The target is a protein-N(Pi)-phosphohistidine--sugar phosphotransferase from Sporomusaceae, possibly a single domain of the full protein. Its site is a largely hydrophobic helical surface bordered by loops.

Target sequence: MSIELVRIDDRLIHGQVVMAWSKAVSIKRIVVIDDKVAKDLIRKMLLETVAPPGVKVSVLNTLDGIEYLKSNANDNEKLLLLFTNPATIVTLVENGVAITKVNIGGMSFMQGKTQLTKAVSLDEDDKNAFKALHKCGIILQIQVLPNDSPVDIMTKI

Starting minibinder, 94 residues: GKLVEFEYPLPNGKKIEVTWISDYPEYDKYVLTKNIERLHNIMLGKESERKVNIAIGVIKLFFLEFLDMSEKEADKYIDEIVDALIEDVEEELQ

Backbone model:
């Protein structure tokens, strides 16, 4: 497999992801890795129907996601990896999944979070996860749409 | 957003109509079409009540989260969709 994009977006698959990023990165599969979503049959089935034509969707829990990525390392399929949070990405990296860059597209505001941009709000656990990824040499960029100028999240933490 | 007037024609000559506001009208129509078709096929195949309820739940989640409908508005359209599909299925299976 070829990981073309690693993206955090807490709305997962929605119009902006489907239309803008799928065209920009020429992907064949979106892999959603999230323990809660993988257990939610209705949400999982909806996500499988919102893929653009010619693009497949897999919804996996964290353990199955790690196994999938390691078992298919030599496959030529172009992937978009999609997450709701940075902590799950830390777990993937700790388990040997090679990730060099993370796009942050959306992390919604809620009580207990600090808003950094219109699209991105973080709590202390989120900040610590991003710091851990940064220590691994991973580039962390806020970019909602492909034509937006990317912003290094480490300049805002 | 743009006003979208969605129509899904049924074999019995009737149609399902749904109206919403969207920034991505063709994409949203595509998603709704696929999910109504799935529900219709499940009902035509006389599949389990559980499968019917799951397929209905998927359409409702789409209305609430992708189309930002209120619960009341979503439930109204769900009732209309289900009623229209039941009527068509009964005519098709006679």
């Amino acid at each position: 497999m070829s990981i073309e994009l690693v993206r955090i977006d807490d709305r997962l698959i929605h119009g902006q992801v489907v239309m803008a990023w799928s065209k920009a990165v020429s992907i064949k599969r979106i892999v959603v890795i999230d323990d809660k979503v993988a257990k939610d049959l209705i949400r999982k089935m909806l996500l499988e129907t919102v893929a653009p034509p010619g693009v497949k969707v897999s919804v996996l829990n964290t353990l199955d996601g790690i196994e999938y990525l390691k078992s298919n390392a030599n496959d030529n399929e172009k992937l978009l990896l999609l997450f709701t949070n940075p902590a799950t990405i830390v777990t993937l990296v700790e388990n040997g999944v090679a990730i060099t860059k993370v796009n942050i597209g959306g992390m919604s505001f809620m009580q207990g979070k600090t808003q950094l941009t219109k699209a991105v709000s973080l709590d202390e656990d989120d900040k610590n996860a991003f710091k851990a990824l940064h220590k691994c040499g991973i580039i962390l960029q806020i970019q909602v749409l492909p034509n937006d100028s990317p912003v290094d999240i480490m300049t805002k933490i | 957003g743009k006003l979208v007037e969605f129509e899904y024609p049924l074999p019995n000559g009737k149609k399902i109509e749904v109206t919403w506001i969207s920034d991505y009208p063709e994409y949203d129509k595509y998603v709704l079409t696929k999910n109504i078709e799935r529900l219709h096929n499940i009902m035509l195949g006389k599949e389990s009540e559980r499968k019917v309820n799951i397929a209905i739940g998927v359409i409702k989640l789409f209305f609430l989260e992708f189309l930002d409908m209120s619960e009341k508005e979503a439930d109204k359209y769900i009732d209309e969709i289900v009623d229209a599909l039941i009527e068509d299925v009964e005519e098709e299976l006679q």

On the target, Leu41, Ile42, Arg43, Met45, Leu46, Thr49 and Val50 line a helix that leads into a loop at Ala51 to Pro53. A second segment supplies Arg11, Ile13, His14, Gly15, Gln16 and Met19. The binder meets this surface with two helices and a loop. All complexes described here are modeled, and the binding outcomes are predictions drawn from them, not measurements. Each variant is built on and compared with the reference, the best design so far, which at first is the starting sequence.

Y30F/L61I ranks lower than the reference. In the binder's first helix, Tyr30 rests against target Pro53, whereas phenylalanine finds no stable partner. In the second helix, Ile61 keeps leucine's contacts with target Ile42 and Leu46 but misses Arg43. Both mutations are conservative, yet each removes a contact, and either could be responsible.

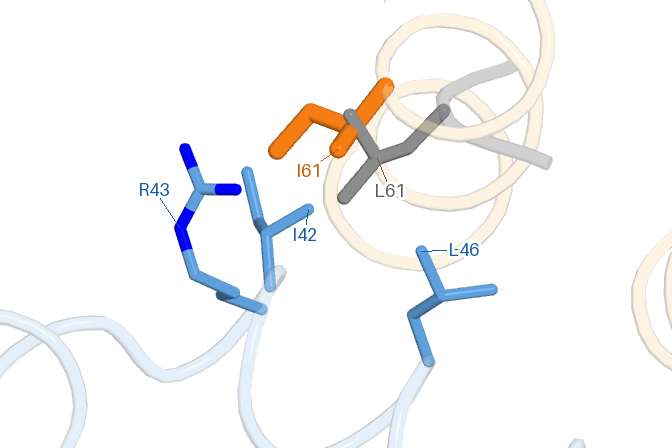
L61I is shown with the old side chain in gray, the new one in orange, and target Ile42, Arg43 and Leu46 in blue. Throughout, dashed lines are the polar contacts of just the one model drawn; a bond that most other predictions lack is treated as absent in the text.

With Y27V/L61H, predicted binding is much weaker. Binder Tyr27, in the first helix, lies against target Gly15, Met19 and Val50 and hydrogen-bonds to the Val50 backbone, bridging both segments of the site. The variant cannot be placed reliably, so its contacts are unknown. Valine is plausibly too short to form that bridge, and histidine may be too polar to replace binder Leu61.

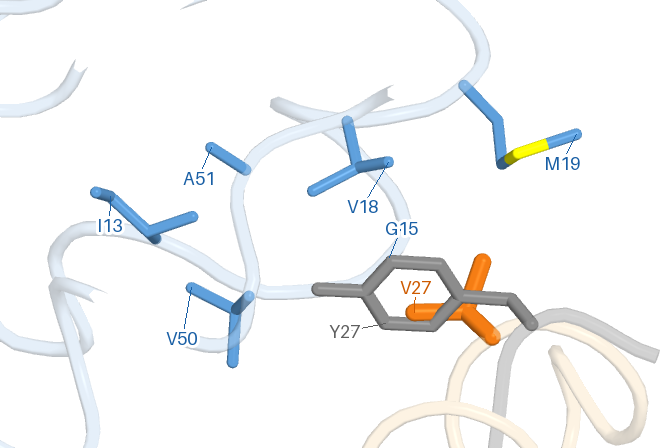
Y27V is shown with target Gly15, Met19, Val50 and their neighbors.

Predicted affinity falls with R38Y/L61R. Binder Arg38, in the first helix, leans on target Met45, while tyrosine holds no lasting contact. Binder Arg61 still meets target Ile42 and Leu46, and trades the Arg43 contact for a salt bridge to Asp40. Binder Tyr27 also loses its packing against target Val50, and binder Asn35 its hydrogen bond to target Thr49. The new charge pair apparently cannot offset these losses.

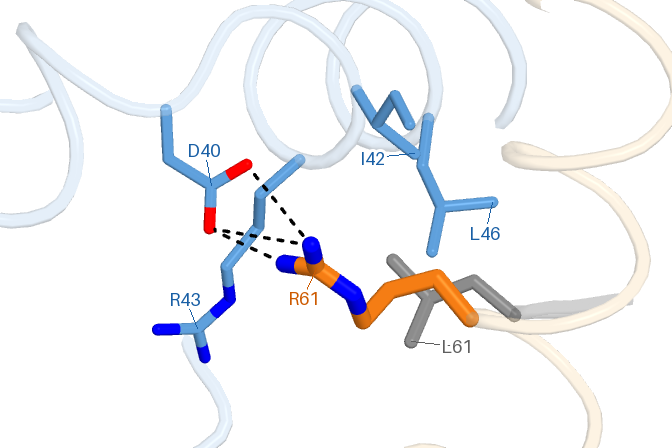
L61R is shown with target Asp40, Ile42, Arg43 and Leu46.

E65V ranks worse. Glu65, in the binder's second helix, forms a salt bridge with target Arg43. Valine offers only a backbone hydrogen bond to target Arg11, and binder Arg38 comes away from target Met45. This single mutation suggests that a negative charge opposite Arg43 is worth keeping.

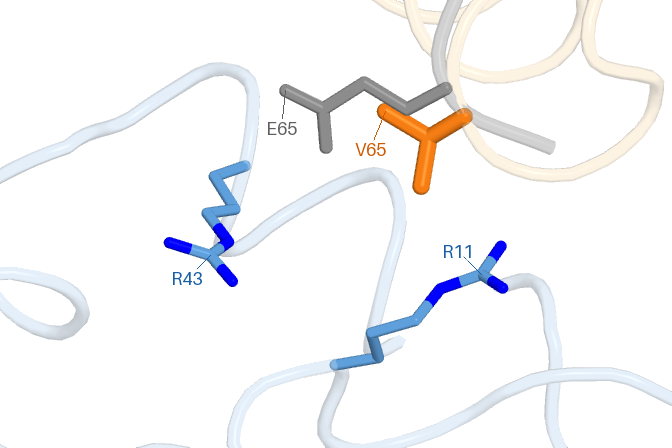
E65V is shown with target Arg11 and Arg43.

For V31H/E65D, predicted binding is weaker. In the first helix, His31 keeps valine's contact with target Val50 and adds hydrogen bonds to the target backbone at Thr49 and Ala51. Binder Asp65 preserves the salt bridge to target Arg43 and gains a backbone hydrogen bond to target Arg11, which also pairs with binder Asp68. However, binder Asn35 leaves target Thr49 and binder Arg38 leaves target Met45. Those losses may outweigh the added polar contacts, which also carry a cost in shedding water.

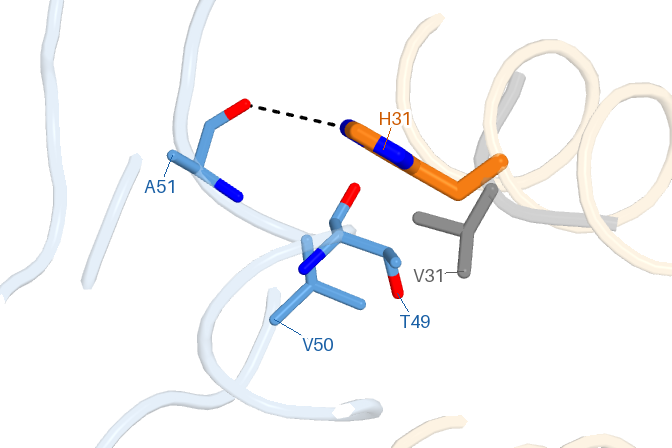
V31H is shown with target Thr49, Val50 and Ala51.

L61M leaves predicted affinity about level, and the reference keeps leucine. Methionine reaches the same target residues, Ile42, Arg43 and Leu46, so a flexible hydrophobic chain of similar size seems able to do the same job.

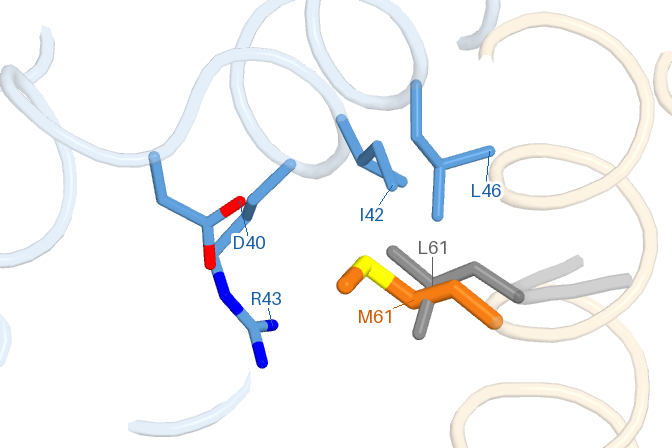
L61M is shown with target Asp40, Ile42, Arg43 and Leu46.

Y24M ranks lower. Tyr24, in the binder's loop, sits against target Gly15 and Gln16. Methionine settles on neither, and binder Tyr27 loses its packing with target Val50. A flexible nonpolar chain may have little to grip at this fairly polar edge.

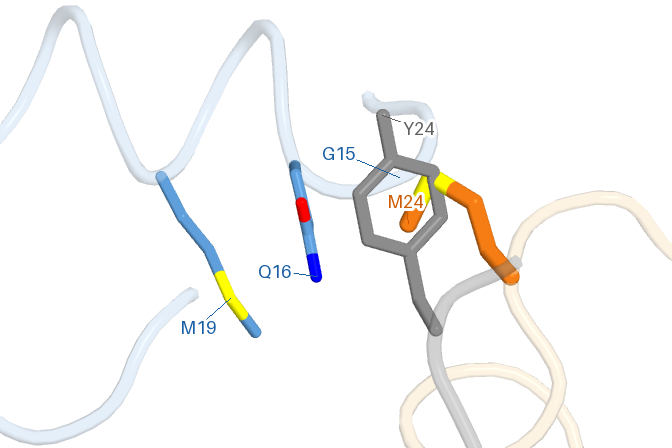
Y24M is shown with target Gly15, Gln16 and Met19.

With Y24E/V58A, predicted binding is stronger, and this variant becomes the reference. Binder Glu24 retains the contacts with target Gly15 and Gln16 and adds a hydrogen bond to the Gln16 backbone, a natural role for a carboxylate. In the second helix, Val58 touches target Ile42 and Leu46, while the smaller alanine meets Met45 and Leu46. Binder Arg38 gains a hydrogen bond to the target's Met45 backbone, and binder Ile54 reaches target Ile42. Alanine may let the helices sit closer, but the credit cannot be divided between the mutations.

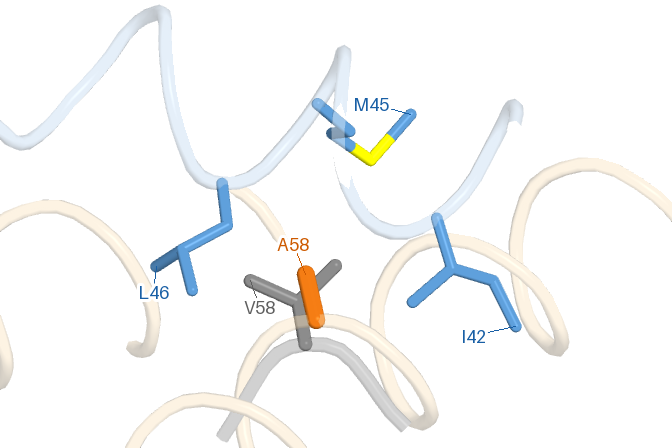
V58A is shown with target Ile42, Met45 and Leu46.

Predicted affinity falls sharply with A58M. The longer side chain contacts target Ile42 and Met45 instead of Met45 and Leu46. Despite new contacts elsewhere with target Val18 and Arg11, binder Glu24 loses its hydrogen bond to target Gln16, and binder Asn35 parts from target Thr49. Such distant effects suggest that bulk at position 58 shifts the whole binder.

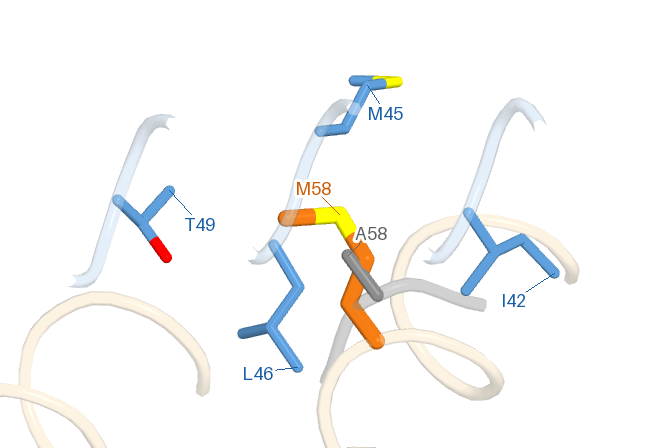
A58M is shown with target Ile42, Met45, Leu46 and Thr49.

A55I/L61I ranks far worse. In the second helix, Ala55 only grazes target Met45, and isoleucine makes fuller contact. Binder Ile61 again misses target Arg43. Meanwhile, binder Arg38 loses its hydrogen bond to target Met45, and binder Phe66 loses target Leu46. Crowding at 55, the altered branching at 61, or both could explain the drop.

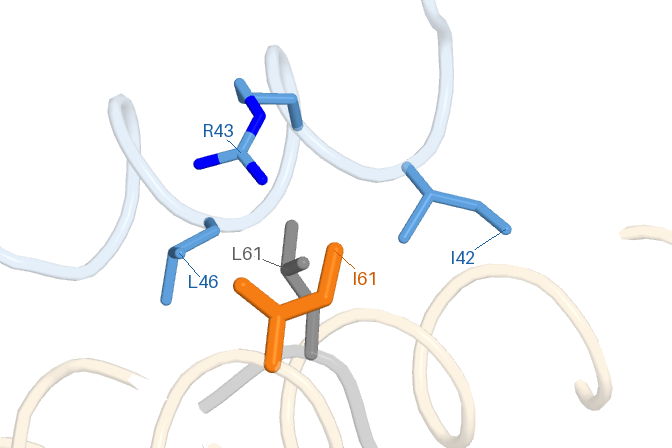
L61I is shown with target Ile42, Arg43 and Leu46.

F66M makes little difference to predicted binding and is not carried forward. Phe66, in the second helix, covers target Leu46 and Val50 in this reference, while methionine reaches only Val50. An aromatic ring therefore seems dispensable here.

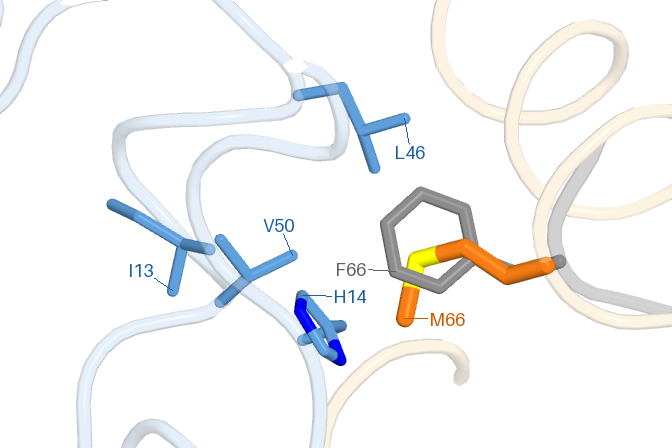
F66M is shown with target Ile13, His14, Leu46 and Val50.

E24Q/N35H gives weaker predicted binding. Binder Gln24 keeps the contact with target Gly15 and the hydrogen bond to the Gln16 backbone, but no longer nestles against Gln16. In the first helix, His35 touches target Leu46 and Thr49 without asparagine's hydrogen bond to Thr49. Binder Lys34 also loses target Thr49, and binder Arg38 its hydrogen bond to target Met45. The cause could be the missing charge, the larger ring, or both.

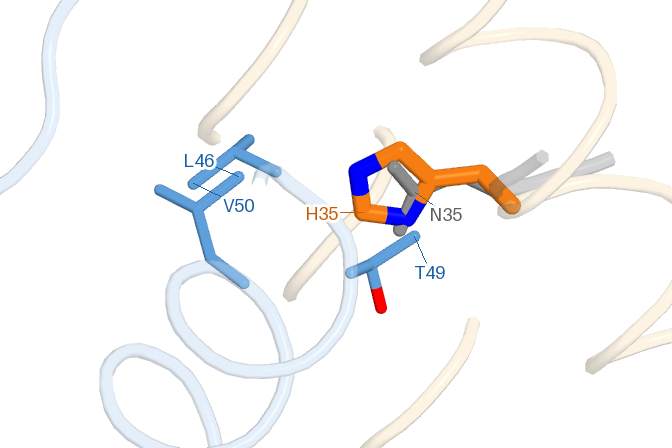
N35H is shown with target Leu46, Thr49 and Val50.

R38L ranks about the same, so arginine stays. Leucine preserves the contact with target Met45 but cannot hydrogen-bond to its backbone, and binder Lys34 slips off target Thr49. Nonpolar contact with Met45 appears to matter more at this position than the hydrogen bond.

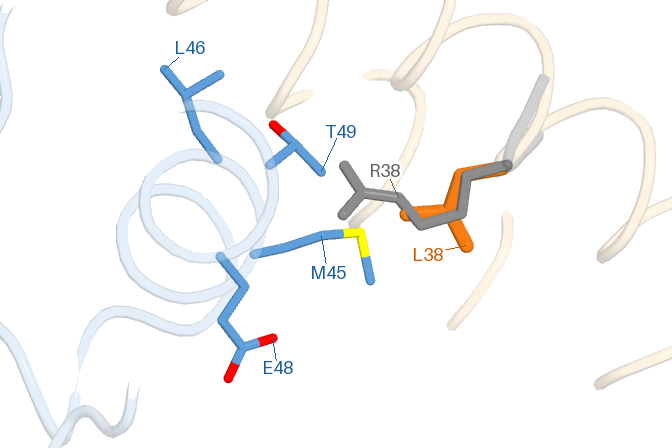
R38L is shown with target Met45, Leu46, Glu48 and Thr49.

With Y27Q/E65M, predicted affinity falls steeply. Binder Gln27 merely brushes target Met19 and Val50, where tyrosine lies against Gly15 and Met19 and bonds to the Val50 backbone. Binder Met65 gives up the salt bridge to target Arg43 and finds no stable substitute. Both losses probably contribute.

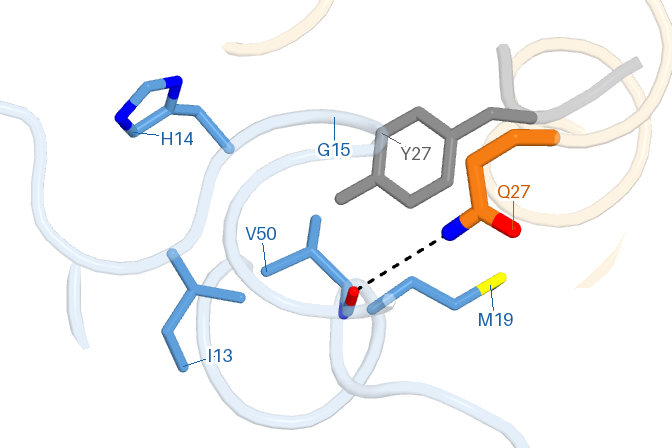
Y27Q is shown with target Ile13, His14, Gly15, Met19 and Val50.

I54K/F66L ranks lower. In the second helix, Ile54 spans target Leu41, Ile42 and Met45. Lysine drops Met45 and brings a charge to a hydrophobic patch. Binder Leu66 only skims target Leu46 and Val50, both of which phenylalanine covers. Thinner packing at either position could account for the result.

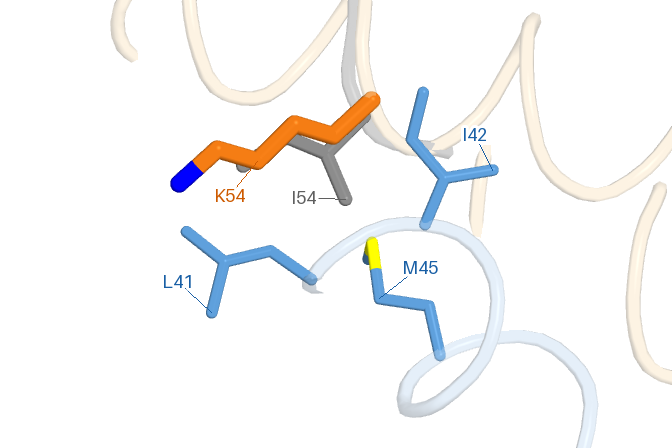
I54K is shown with target Leu41, Ile42 and Met45.

Predicted affinity rises with V31M, which joins Y24E and V58A in the reference. Methionine contacts target Val50 just as valine does, and the differences lie elsewhere. Binder Tyr30 gains a hydrogen bond to the target's Ala51 backbone, and binder Lys51 reaches target Met45. Binder Asn35 and Arg38 lose their hydrogen bonds to target Thr49 and Met45 respectively, and binder Ala58 also leaves Met45. The longer nonpolar chain may reseat the binder, though the contacts alone do not explain the gain.

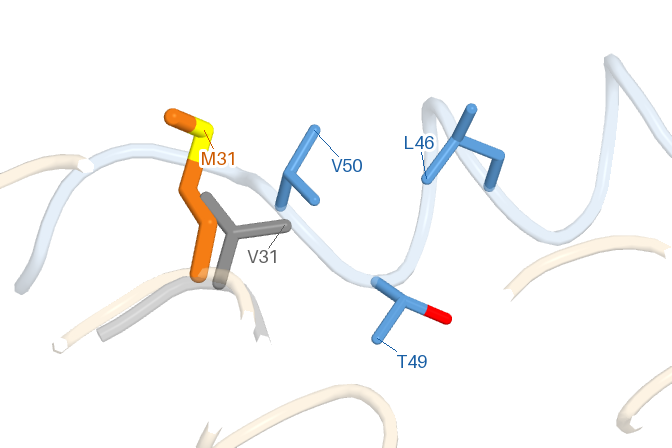
V31M is shown with target Leu46, Thr49 and Val50.

Y27F/F66L ranks worse. Binder Phe27 still lies against target Gly15 and Met19 but, lacking the hydroxyl, makes no hydrogen bond to the Val50 backbone. Binder Phe66 contacts target Ile13 and Leu46 in this reference, whereas leucine makes only glancing contact with Ile13 and His14. Either the lost hydrogen bond or the looser packing could be the cause.

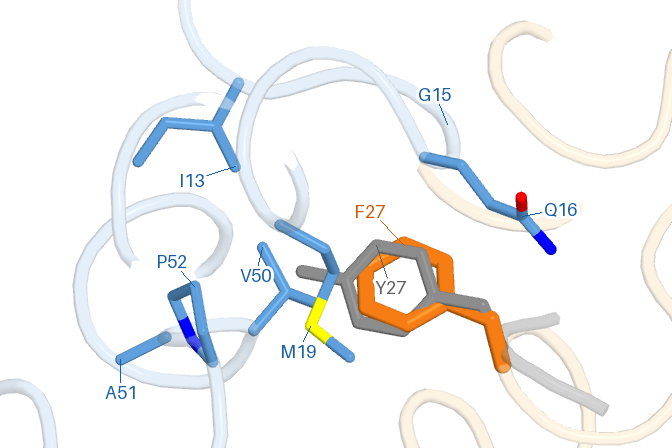
Y27F is shown with target Gly15, Met19, Val50 and their neighbors.

The best design overall is Y24E/V31M/V58A. It ranks far higher than the start, and its interface is predicted with confidence.

Final sequence: GKLVEFEYPLPNGKKIEVTWISDEPEYDKYMLTKNIERLHNIMLGKESERKVNIAIGAIKLFFLEFLDMSEKEADKYIDEIVDALIEDVEEELQ

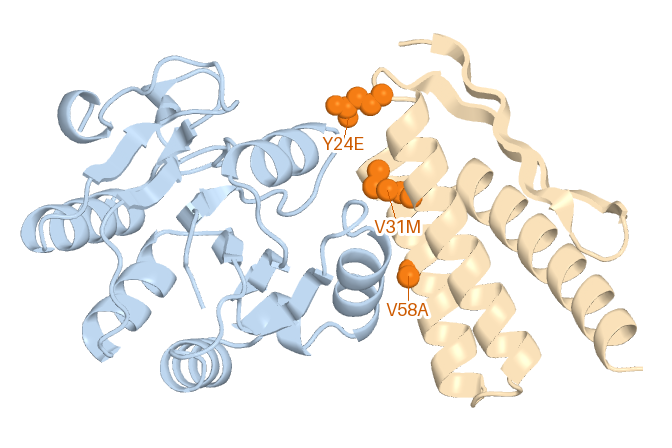
The final complex is shown with the target in pale blue, the binder in pale orange, and the side chains changed by Y24E/V31M/V58A as orange spheres.

The predictions favor a close hydrophobic fit along the target helix from Leu41 to Val50. On the binder, that means isoleucine at 54, a small residue such as alanine at 58, leucine or methionine at 61, and methionine at 31. Phenylalanine or methionine serves at 66, and arginine or leucine at 38, against target Met45. Binder Phe62 also contacts target Leu46, although no variant tests it.

Around that core, the predictions favor binder Tyr27 and Tyr30, which combine ring contacts with hydrogen bonds to the target backbone, along with Glu24 at target Gln16 and Glu65 opposite target Arg43. The clearest things to avoid, each shown by a single mutation, are bulk at 58, methionine at 24 and loss of the acid at 65. Paired mutations also argue, less directly, against replacing binder Tyr27, enlarging position 55, putting a charge at 54, or using isoleucine or a polar residue at 61 or leucine at 66.